A binder for this site on the antibiotic biosynthesis monooxygenase of Rhodococcus had to satisfy several kinds of chemistry at once. Helices presented alanines and larger nonpolar side chains to be covered, charged residues lay beside them, and a short loop exposed backbone groups that would need hydrogen-bond partners once water was displaced. All structures and binding outcomes described here were computed, and none was measured.

The target sequence was: MKYIRLNGRMTFEPKHFEEVAKICHINAEDARQHPGLLEYSFWANAAKDTIYIHEHYADNDALINHLNNMNSGAVTRLLELVTLGTMECAAEDCPETRAALEAFGSPVNYYTPLARR

The starting binder was a nanobody: EVQLVESGGGLVQPGGSLTLSCAASGFAVSESVMAWYRQAPGKKRELVAGIYRDGSTGYMDSVKGRFTISRDNAKNSVYLQMNSLRAEDTAVYYCATDRMDFGLPDGKAKLEILWGQGTLVTVSS

The predicted pose of the binder on its target:
């Protein structure tokens, strides 16, 4: 089993917070239907100009399925409002996973297992 | 229009070497993830090697140490150097780039792999 863990941040002007939050709710609700998506959550800071994103996939197929089922209108609008930060990916060394993440277009820092219990 | 054109395939003996080339147009290879896939008869296409935006590379286990992916940004081209070839390396090899498409009519995003026409590599004694 090759769990994929992603952490990321979106930054945006606070005046856009309400619209960004609405999109995050839509994306979180839609993601409930995506098999193998174990965590998909959005967390706001106090200033409401940054959202932390936490994602956890059971395997590469779960990641691919999520990417192929995102609401394109919601994602497109989100990308107009926010700046995506570098994604921090912790996963087994898997070229297909890295290629899929790179296809999304955000920079990715990729980390492989060192120690875990 | 995005276009990928592979070349360099042919017949080679086991233990031999071959270099595949991929000329890209319509986008910059330096700003994209680029990959080589292969498809043997009766098998699914599988990723063989990838080169990422930061220049790092990844390989499937069966080709590690034998194959090397590289790119030349000035020529907008990607290469696969194949050494110590084996019969199981016989396949059509495809140059590819992965991208997200957000403009589909069904309202869903899609991870697409854009392919060239392929080049046949046959490893046979």
């Amino acid at each position: 089993m090759k769990y994929i863990r992603l952490n990321g941040r979106m930054t945006f002007e606070p005046k856009h917070f309400e619209e960004v939050a609405k999109i995050c709710h839509i994306n979180a609700e839609d993601a409930r239907q995506h098999p193998g998506l174990l965590e998909y959550s959005f967390w706001a800071n106090a200033a409401k100009d940054t959202i932390y994103i936490h994602e956890h996939y059971a395997d590469n197929d779960a990641l691919i399925n999520h990417l192929n089922n995102m609401n394109s209108g919601a994602v497109t609008r989100l990308l107009e409002l926010v700046t995506l930060g570098t994604m921090e990916c912790a996963a087994e060394d898997c070229p297909e996973t890295r290629a899929a993440l790179e296809a999304f277009g955000s920079p990715v820092n990729y980390y492989t297992p060192l120690a875990r219990r | 229009e995005v276009q990928l054109v592979e070349s360099g395939g042919g017949l080679v003996q086991p233990g031999g070497s071959l270099t595949l080339s991929c000329a890209a147009s319509g986008f910059a290879v330096s700003e994209s993830v680029m990959a080589w896939y292969r498809q043997a008869p009766g098998k699914k296409r599988e990723l063989v090697a990838g080169i990422y935006r930061d220049g790092s590379t990844g390989y499937m286990d069966s080709v590690k140490g034998r194959f090397t992916i590289s790119r030349d940004n000035a020529k907008n081209s990607v290469y696969l150097q194949m050494n110590s070839l084996r019969a199981e390396d016989t396949a059509v090899y495809y140059c590819a780039t992965d991208r997200m498409d957000f403009g589909l009519p069904d309202g869903k995003a899609k991870l697409e792999i854009l392919w060239g026409q392929g080049t046949l590599v046959t490893v046979s004694s």

Residues are numbered sequentially along each chain, without an antibody numbering scheme. In the starting model, the binder's CDR2 loop met the target helix running from P95 to F104. Binder Y52 lay against it, while binder R53 and D54 formed salt bridges with target E102 and R98, respectively. In CDR3, M100 and F102 covered target L67, V75 and F104, and residues 107 to 111 ran alongside target N68 to S72. Each mutant was made from the best design so far, called the template, and compared with it.

The mutation A109T improved predicted binding. The binder's alanine had rested against target M70 and shared a backbone hydrogen bond with it. Threonine preserved both interactions, packed against target S72, and added side-chain hydrogen bonds to the backbone of target L67 and M70. A hydroxyl on a short side chain probably suited this loop because it could reach those polar groups while taking little extra room. This mutant became the template.

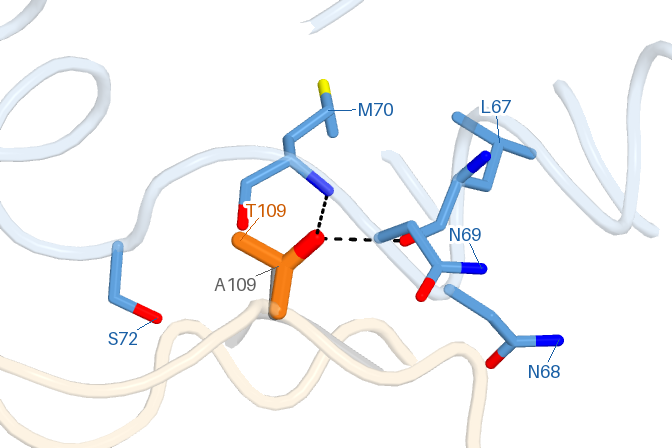
Binder A109T beside target L67, M70 and S72, with the old side chain in gray, the new one in orange and target residues in blue. The close-ups each come from a single predicted structure, whose polar contacts are dashed; the text goes by what most predictions agree on, which may be fewer bonds.

D98L/G103N ranked better as well. Binder D98 had only grazed target A99, A100 and A103, whereas leucine settled against A99. Alanine side chains offer a carboxylate nothing in return for lost water, so a nonpolar replacement made chemical sense. Binder G103 had brushed target S72, and the asparagine found no lasting partner. The effects of the two mutations could not be separated, and both were carried forward.

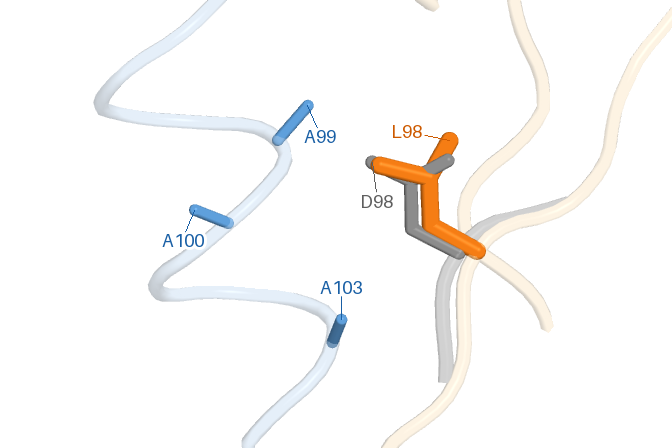
Binder D98L with target A99, A100 and A103.

V33H/R99Y was disfavored by the calculation. Histidine retained the valine's packing on target A99 and E102 and added a backbone hydrogen bond to E102, while binder position 99 stayed at the fringe of target A103. Elsewhere, binder Y52 lost target A99, binder F102 lost target F104, and the salt bridge from binder K64 to target D93 disappeared. The larger rings may have disturbed the fit of their neighbors.

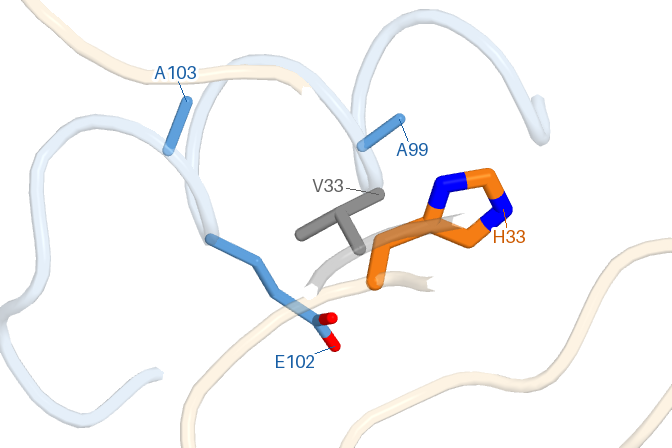
Binder V33H next to target A99, E102 and A103.

G58M/M100L was expected to be a much weaker binder. Binder G58 had lightly touched target P95, but methionine made no stable contact. Leucine at binder position 100 met target L67 and F104, as methionine had. Although binder R53 gained contacts, V33, L47 and K64 lost theirs with target E102, P95 and D93, respectively. This suggested a shift in how the nanobody sat, without showing which mutation was responsible.

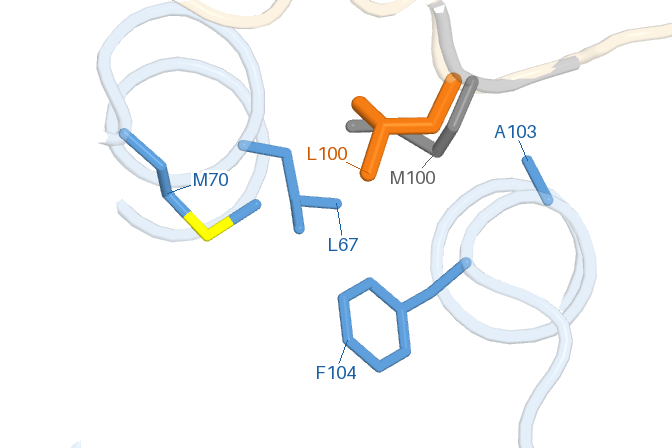
Binder M100L among target L67, M70, A103 and F104.

With P105R, predicted binding was essentially unchanged. Neither proline nor arginine at this CDR3 position held on to the target, so the new charge apparently had nothing to act on. Binder F102 picked up a contact with target L79 to no evident benefit, and the template kept its proline.

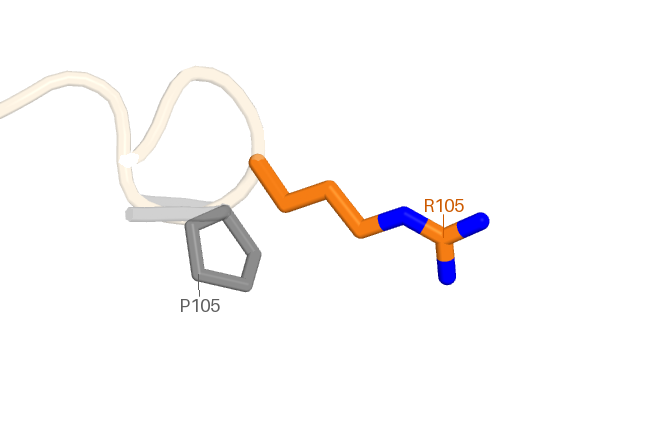
Binder P105R, with no target residue close enough to be drawn.

L98F/K110N ranked worse. Phenylalanine extended the leucine's packing from target A99 to A100, and binder Y37 gained a hydrogen bond to target E96. Asparagine, like the lysine before it, hardly reached target L67 and N68. These contacts did not explain the decline, a reminder that touching more of a target need not mean fitting it better.

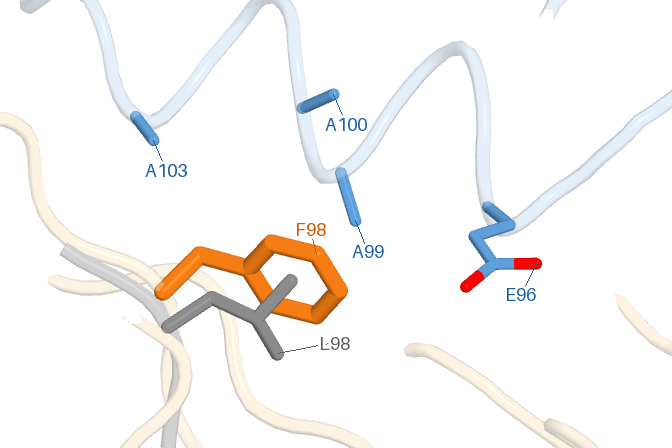
Binder L98F facing target E96, A99, A100 and A103.

R99M ranked about level with the template and was not retained. Both side chains merely skimmed target A103. Because this mutation stood alone, it suggested that the positive charge at binder position 99 contributed little.

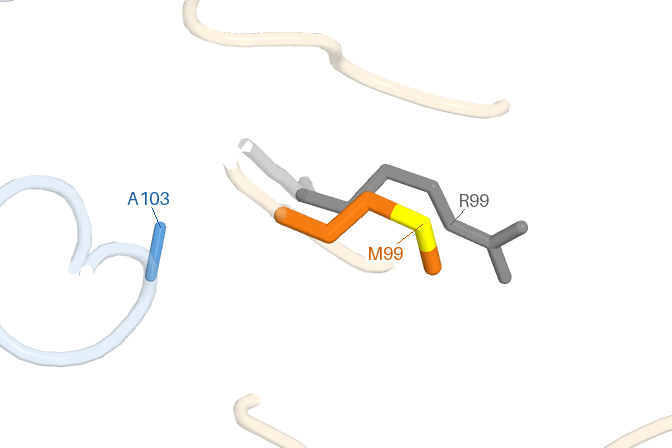
Binder R99M near target A103.

T109V was predicted to bind more weakly. Valine has nearly the shape of threonine, with a methyl group in place of the hydroxyl. It kept the packing on target M70 and S72 and the backbone pairing with M70, but could not make the side-chain hydrogen bonds to the backbone of target L67 and M70. With shape held almost constant, the comparison pointed to the hydroxyl as the source of threonine's advantage.

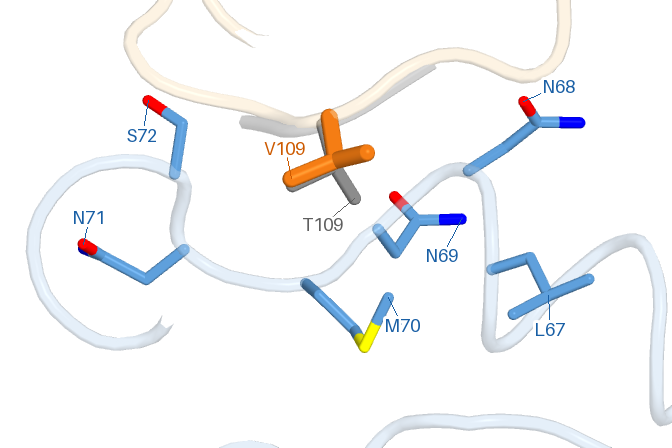
Binder T109V alongside target residues L67 to S72.

With Y59I/L98W, predicted binding fell sharply. Isoleucine gave up the tyrosine's faint contact with target P95. Tryptophan spread over target E96, A99 and A100, where leucine had packed only on A99. Meanwhile, binder R53 and K64 lost their salt bridges to target E102 and D93. Taken with the earlier phenylalanine mutant, this suggested that a large ring at binder position 98 crowded the helix, although each ring had arrived with another mutation.

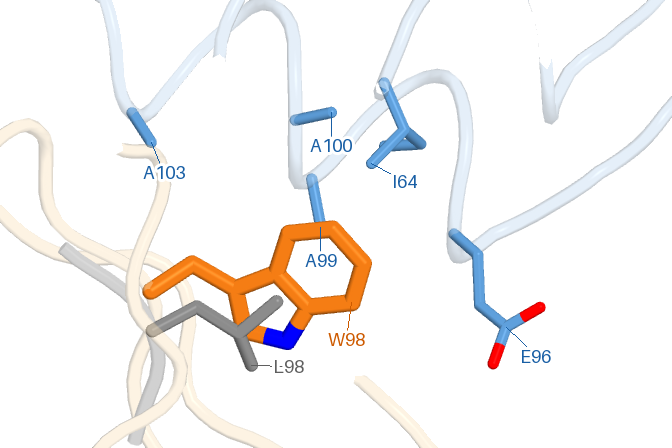
Binder L98W with target I64, E96, A99, A100 and A103.

Y52W/G58I was strongly disfavored. Binder Y52 had hydrogen-bonded to the backbone of target P95 while lying across R98, A99 and E102. Tryptophan kept that packing but lost the hydrogen bond. Both new side chains pressed on target P95, which the glycine had scarcely reached, and the salt bridges of binder R53 and K64 again vanished. Added bulk in CDR2 may have held these charged groups away from their partners.

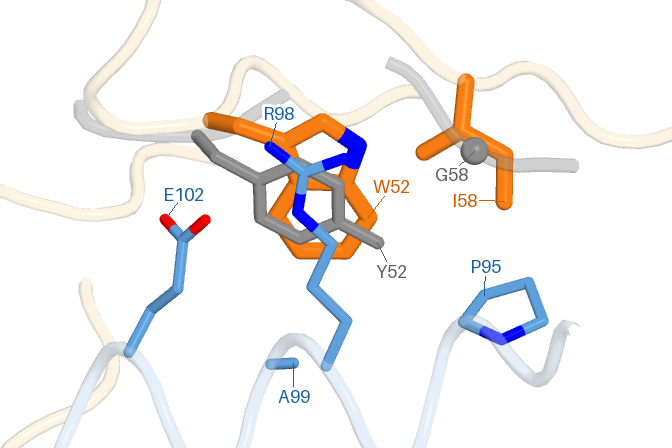
Binder Y52W/G58I against target P95, R98, A99 and E102.

F102L left predicted binding about where it had been. The binder's phenylalanine had covered target V75 and F104, while the smaller leucine reached only V75. An aromatic ring therefore seemed dispensable here, at least with another nonpolar side chain in its place. The template kept F102.

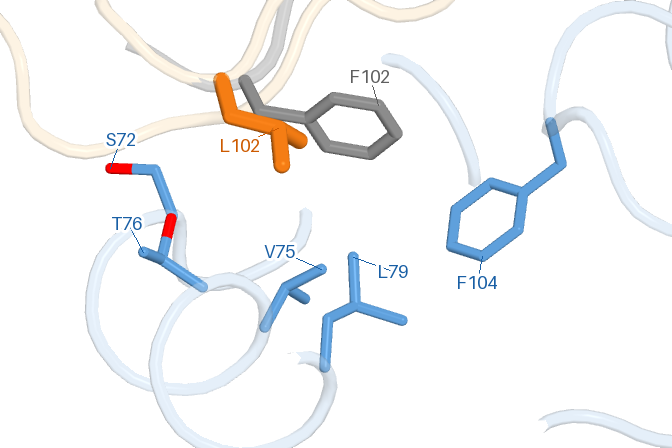
Binder F102L near target V75, L79 and F104.

G58Y/M100W ranked far worse. Tyrosine packed against target P95. Tryptophan kept the methionine's contacts with target L67 and F104, added M70 and V75, and hydrogen-bonded to the L67 backbone. Against these gains, binder R53 lost its salt bridge and hydrogen bond to target E102, and binder L47 left target P95. Every replacement of binder G58 had accompanied a large decline, consistent with a need for glycine's small size or backbone freedom, though none had been tested alone.

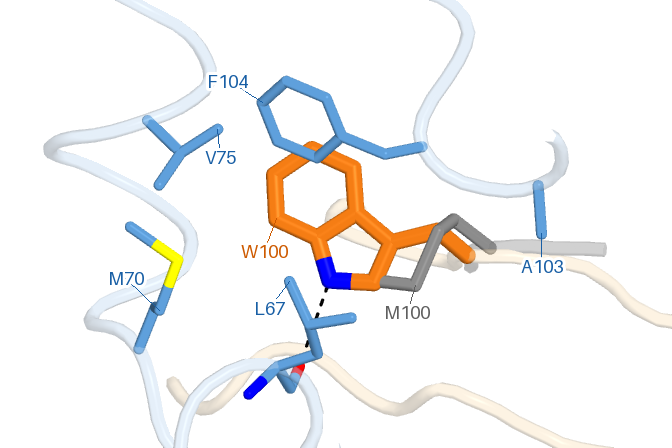
Binder M100W among target L67, M70, V75, A103 and F104.

Y52W/M100Y reduced predicted binding. Tryptophan at binder position 52 again lacked the hydrogen bond to target P95. The new tyrosine covered target L67 and F104, as methionine had, and also engaged A103 through packing and a backbone hydrogen bond. Binder V33, K64 and L111 lost contacts with target A99, D93 and I64, respectively. The missing Y52 hydroxyl was a plausible cost, but it could not be separated from the added bulk at position 100.

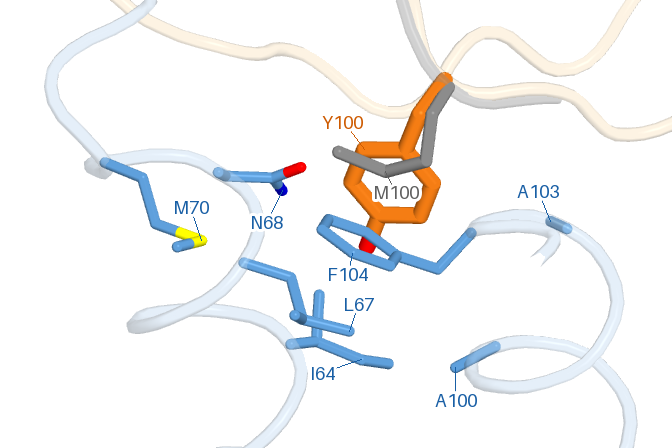
Binder M100Y and its target neighbors, including L67, A103 and F104.

K110H/L111Y was neither favored nor disfavored by the calculation. Histidine stayed as marginal to target L67 and N68 as lysine had been. Tyrosine preserved the leucine's packing on target I64 and A100 and its backbone hydrogen bond to N68, and additionally reached target L67 and A103, while binder F102 lost target F104. There seemed to be room for a ring at binder position 111, but no evident reward. Neither mutation was kept.

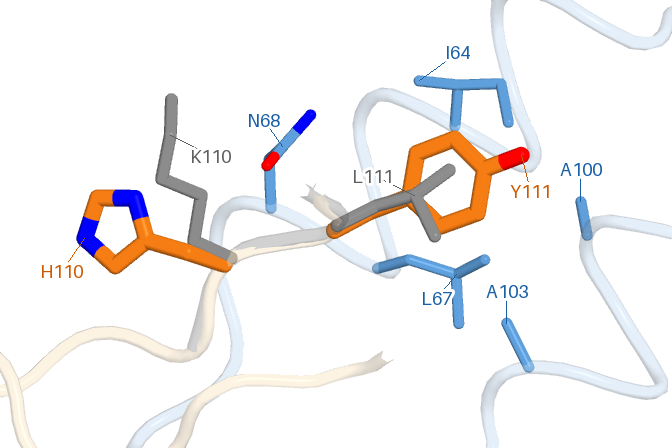
Binder K110H/L111Y with target I64, L67, N68, A100 and A103.

S56N ranked about the same as the template and was set aside. The serine in CDR2 had hydrogen-bonded to target R98, whereas asparagine only brushed it. The lost bond was apparently worth little, perhaps because water could take its place.

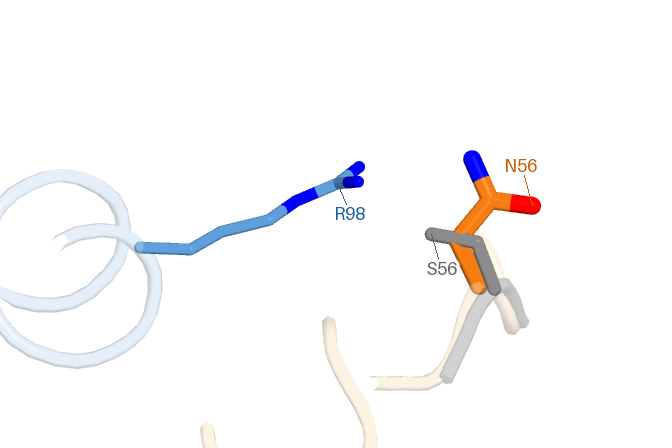
Binder S56N beside target R98.

T109H was predicted to bind far more weakly. Histidine still lay against target M70 and S72 and made a hydrogen bond to S72, but it lost the threonine's bonds to the backbone of target L67 and M70, including the backbone pairing that alanine and valine had both managed. Binder F102 also came away from target V75 and F104. The ring was probably too large for this spot, so being polar was not enough.

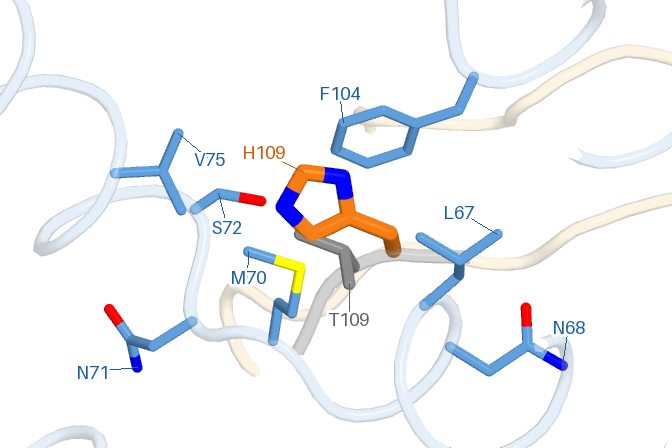
Binder T109H among target L67, M70, S72, V75 and F104.

R99V/K108E was expected to be a weaker binder. Valine, like arginine, remained at the edge of target A103. Glutamate still rested on target N69 but lacked the lysine's hydrogen bond to it. That loss, or the reversal of charge, offered a possible explanation. However, the earlier tolerance of methionine at binder position 99 did not rule out a cost from the branched valine.

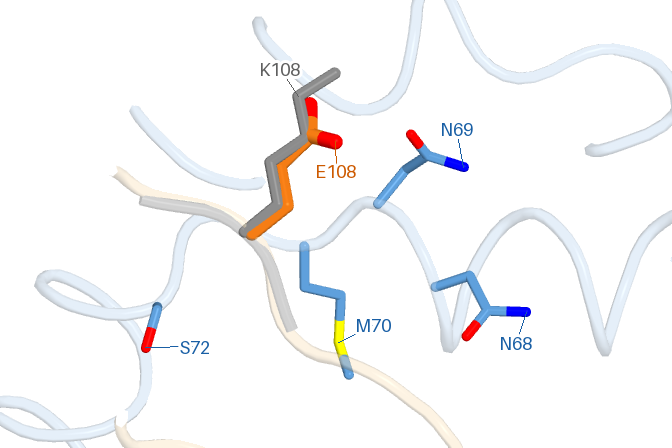
Binder K108E next to target N68, N69, M70 and S72.

L104G/K110R was predicted to bind more tightly. Binder L104 had lacked a stable partner, and glycine only grazed target S72. Arginine stayed as peripheral to target L67 and N68 as lysine had been. Binder F102 gained target L79, while binder K64 lost its salt bridge to target D93 and binder T109 its packing against target S72. These contacts did not explain the gain, since the L79 contact had also appeared in mutants that ranked level or worse. Glycine may have let CDR3 relax or removed needless nonpolar surface, but its effect was not isolated. Both mutations were kept.

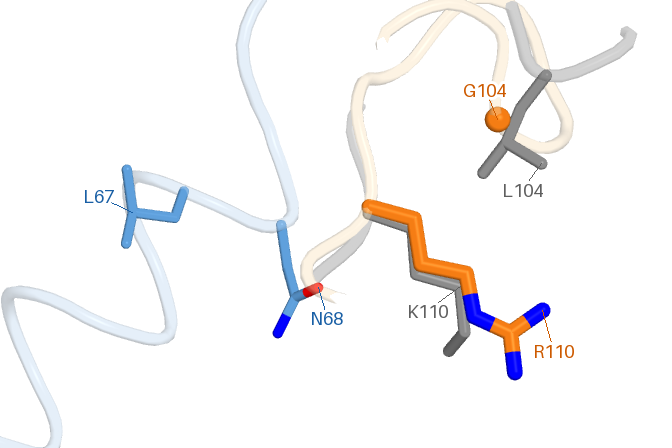
Binder L104G/K110R with target L67 and N68.

The best design overall thus carried D98L/G103N/L104G/A109T/K110R. It ranked far better than the starting nanobody, and its interface was predicted with confidence.

Its sequence was: EVQLVESGGGLVQPGGSLTLSCAASGFAVSESVMAWYRQAPGKKRELVAGIYRDGSTGYMDSVKGRFTISRDNAKNSVYLQMNSLRAEDTAVYYCATLRMDFNGPDGKTRLEILWGQGTLVTVSS

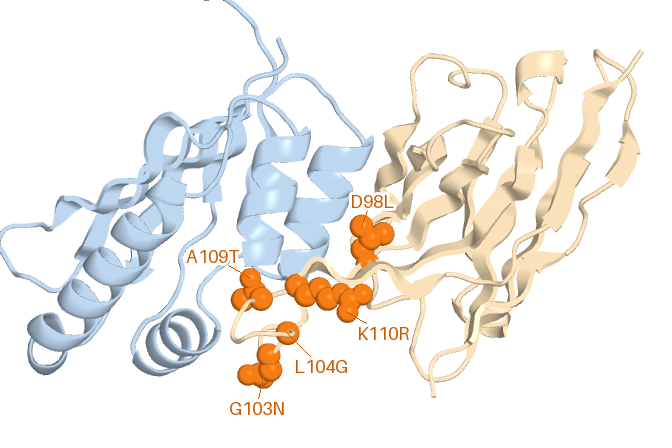
The whole final complex, with the target in pale blue, the binder in pale orange and the side chains that differ from the start as orange spheres.

For this target, the predictions favored close fit over added bulk. The clearest preference was for threonine at binder position 109, where a small hydroxyl-bearing side chain could bond to the backbone of target L67 and M70. Around it, CDR3 supplied nonpolar cover: L98 on target A99, M100 on target L67, A103 and F104, F102 on target V75, L79 and F104, and L111 on target I64, L67 and A100. Leucine was tolerated at binder position 102, as was tyrosine at 111 in a double mutant. Along the target's P95 to F104 helix, the favored designs kept binder V33 and L47 for packing, Y52 for its ring and hydroxyl, and R53 and D54 opposite target E102 and R98.

The predictions argued against removing the hydroxyl or adding a ring at binder position 109. On the weaker evidence of double mutants, they also disfavored large side chains at binder position 58, aromatic rings at 33, 98 or 100, tryptophan at 52 and a negative charge at 108, even where these touched more of the target.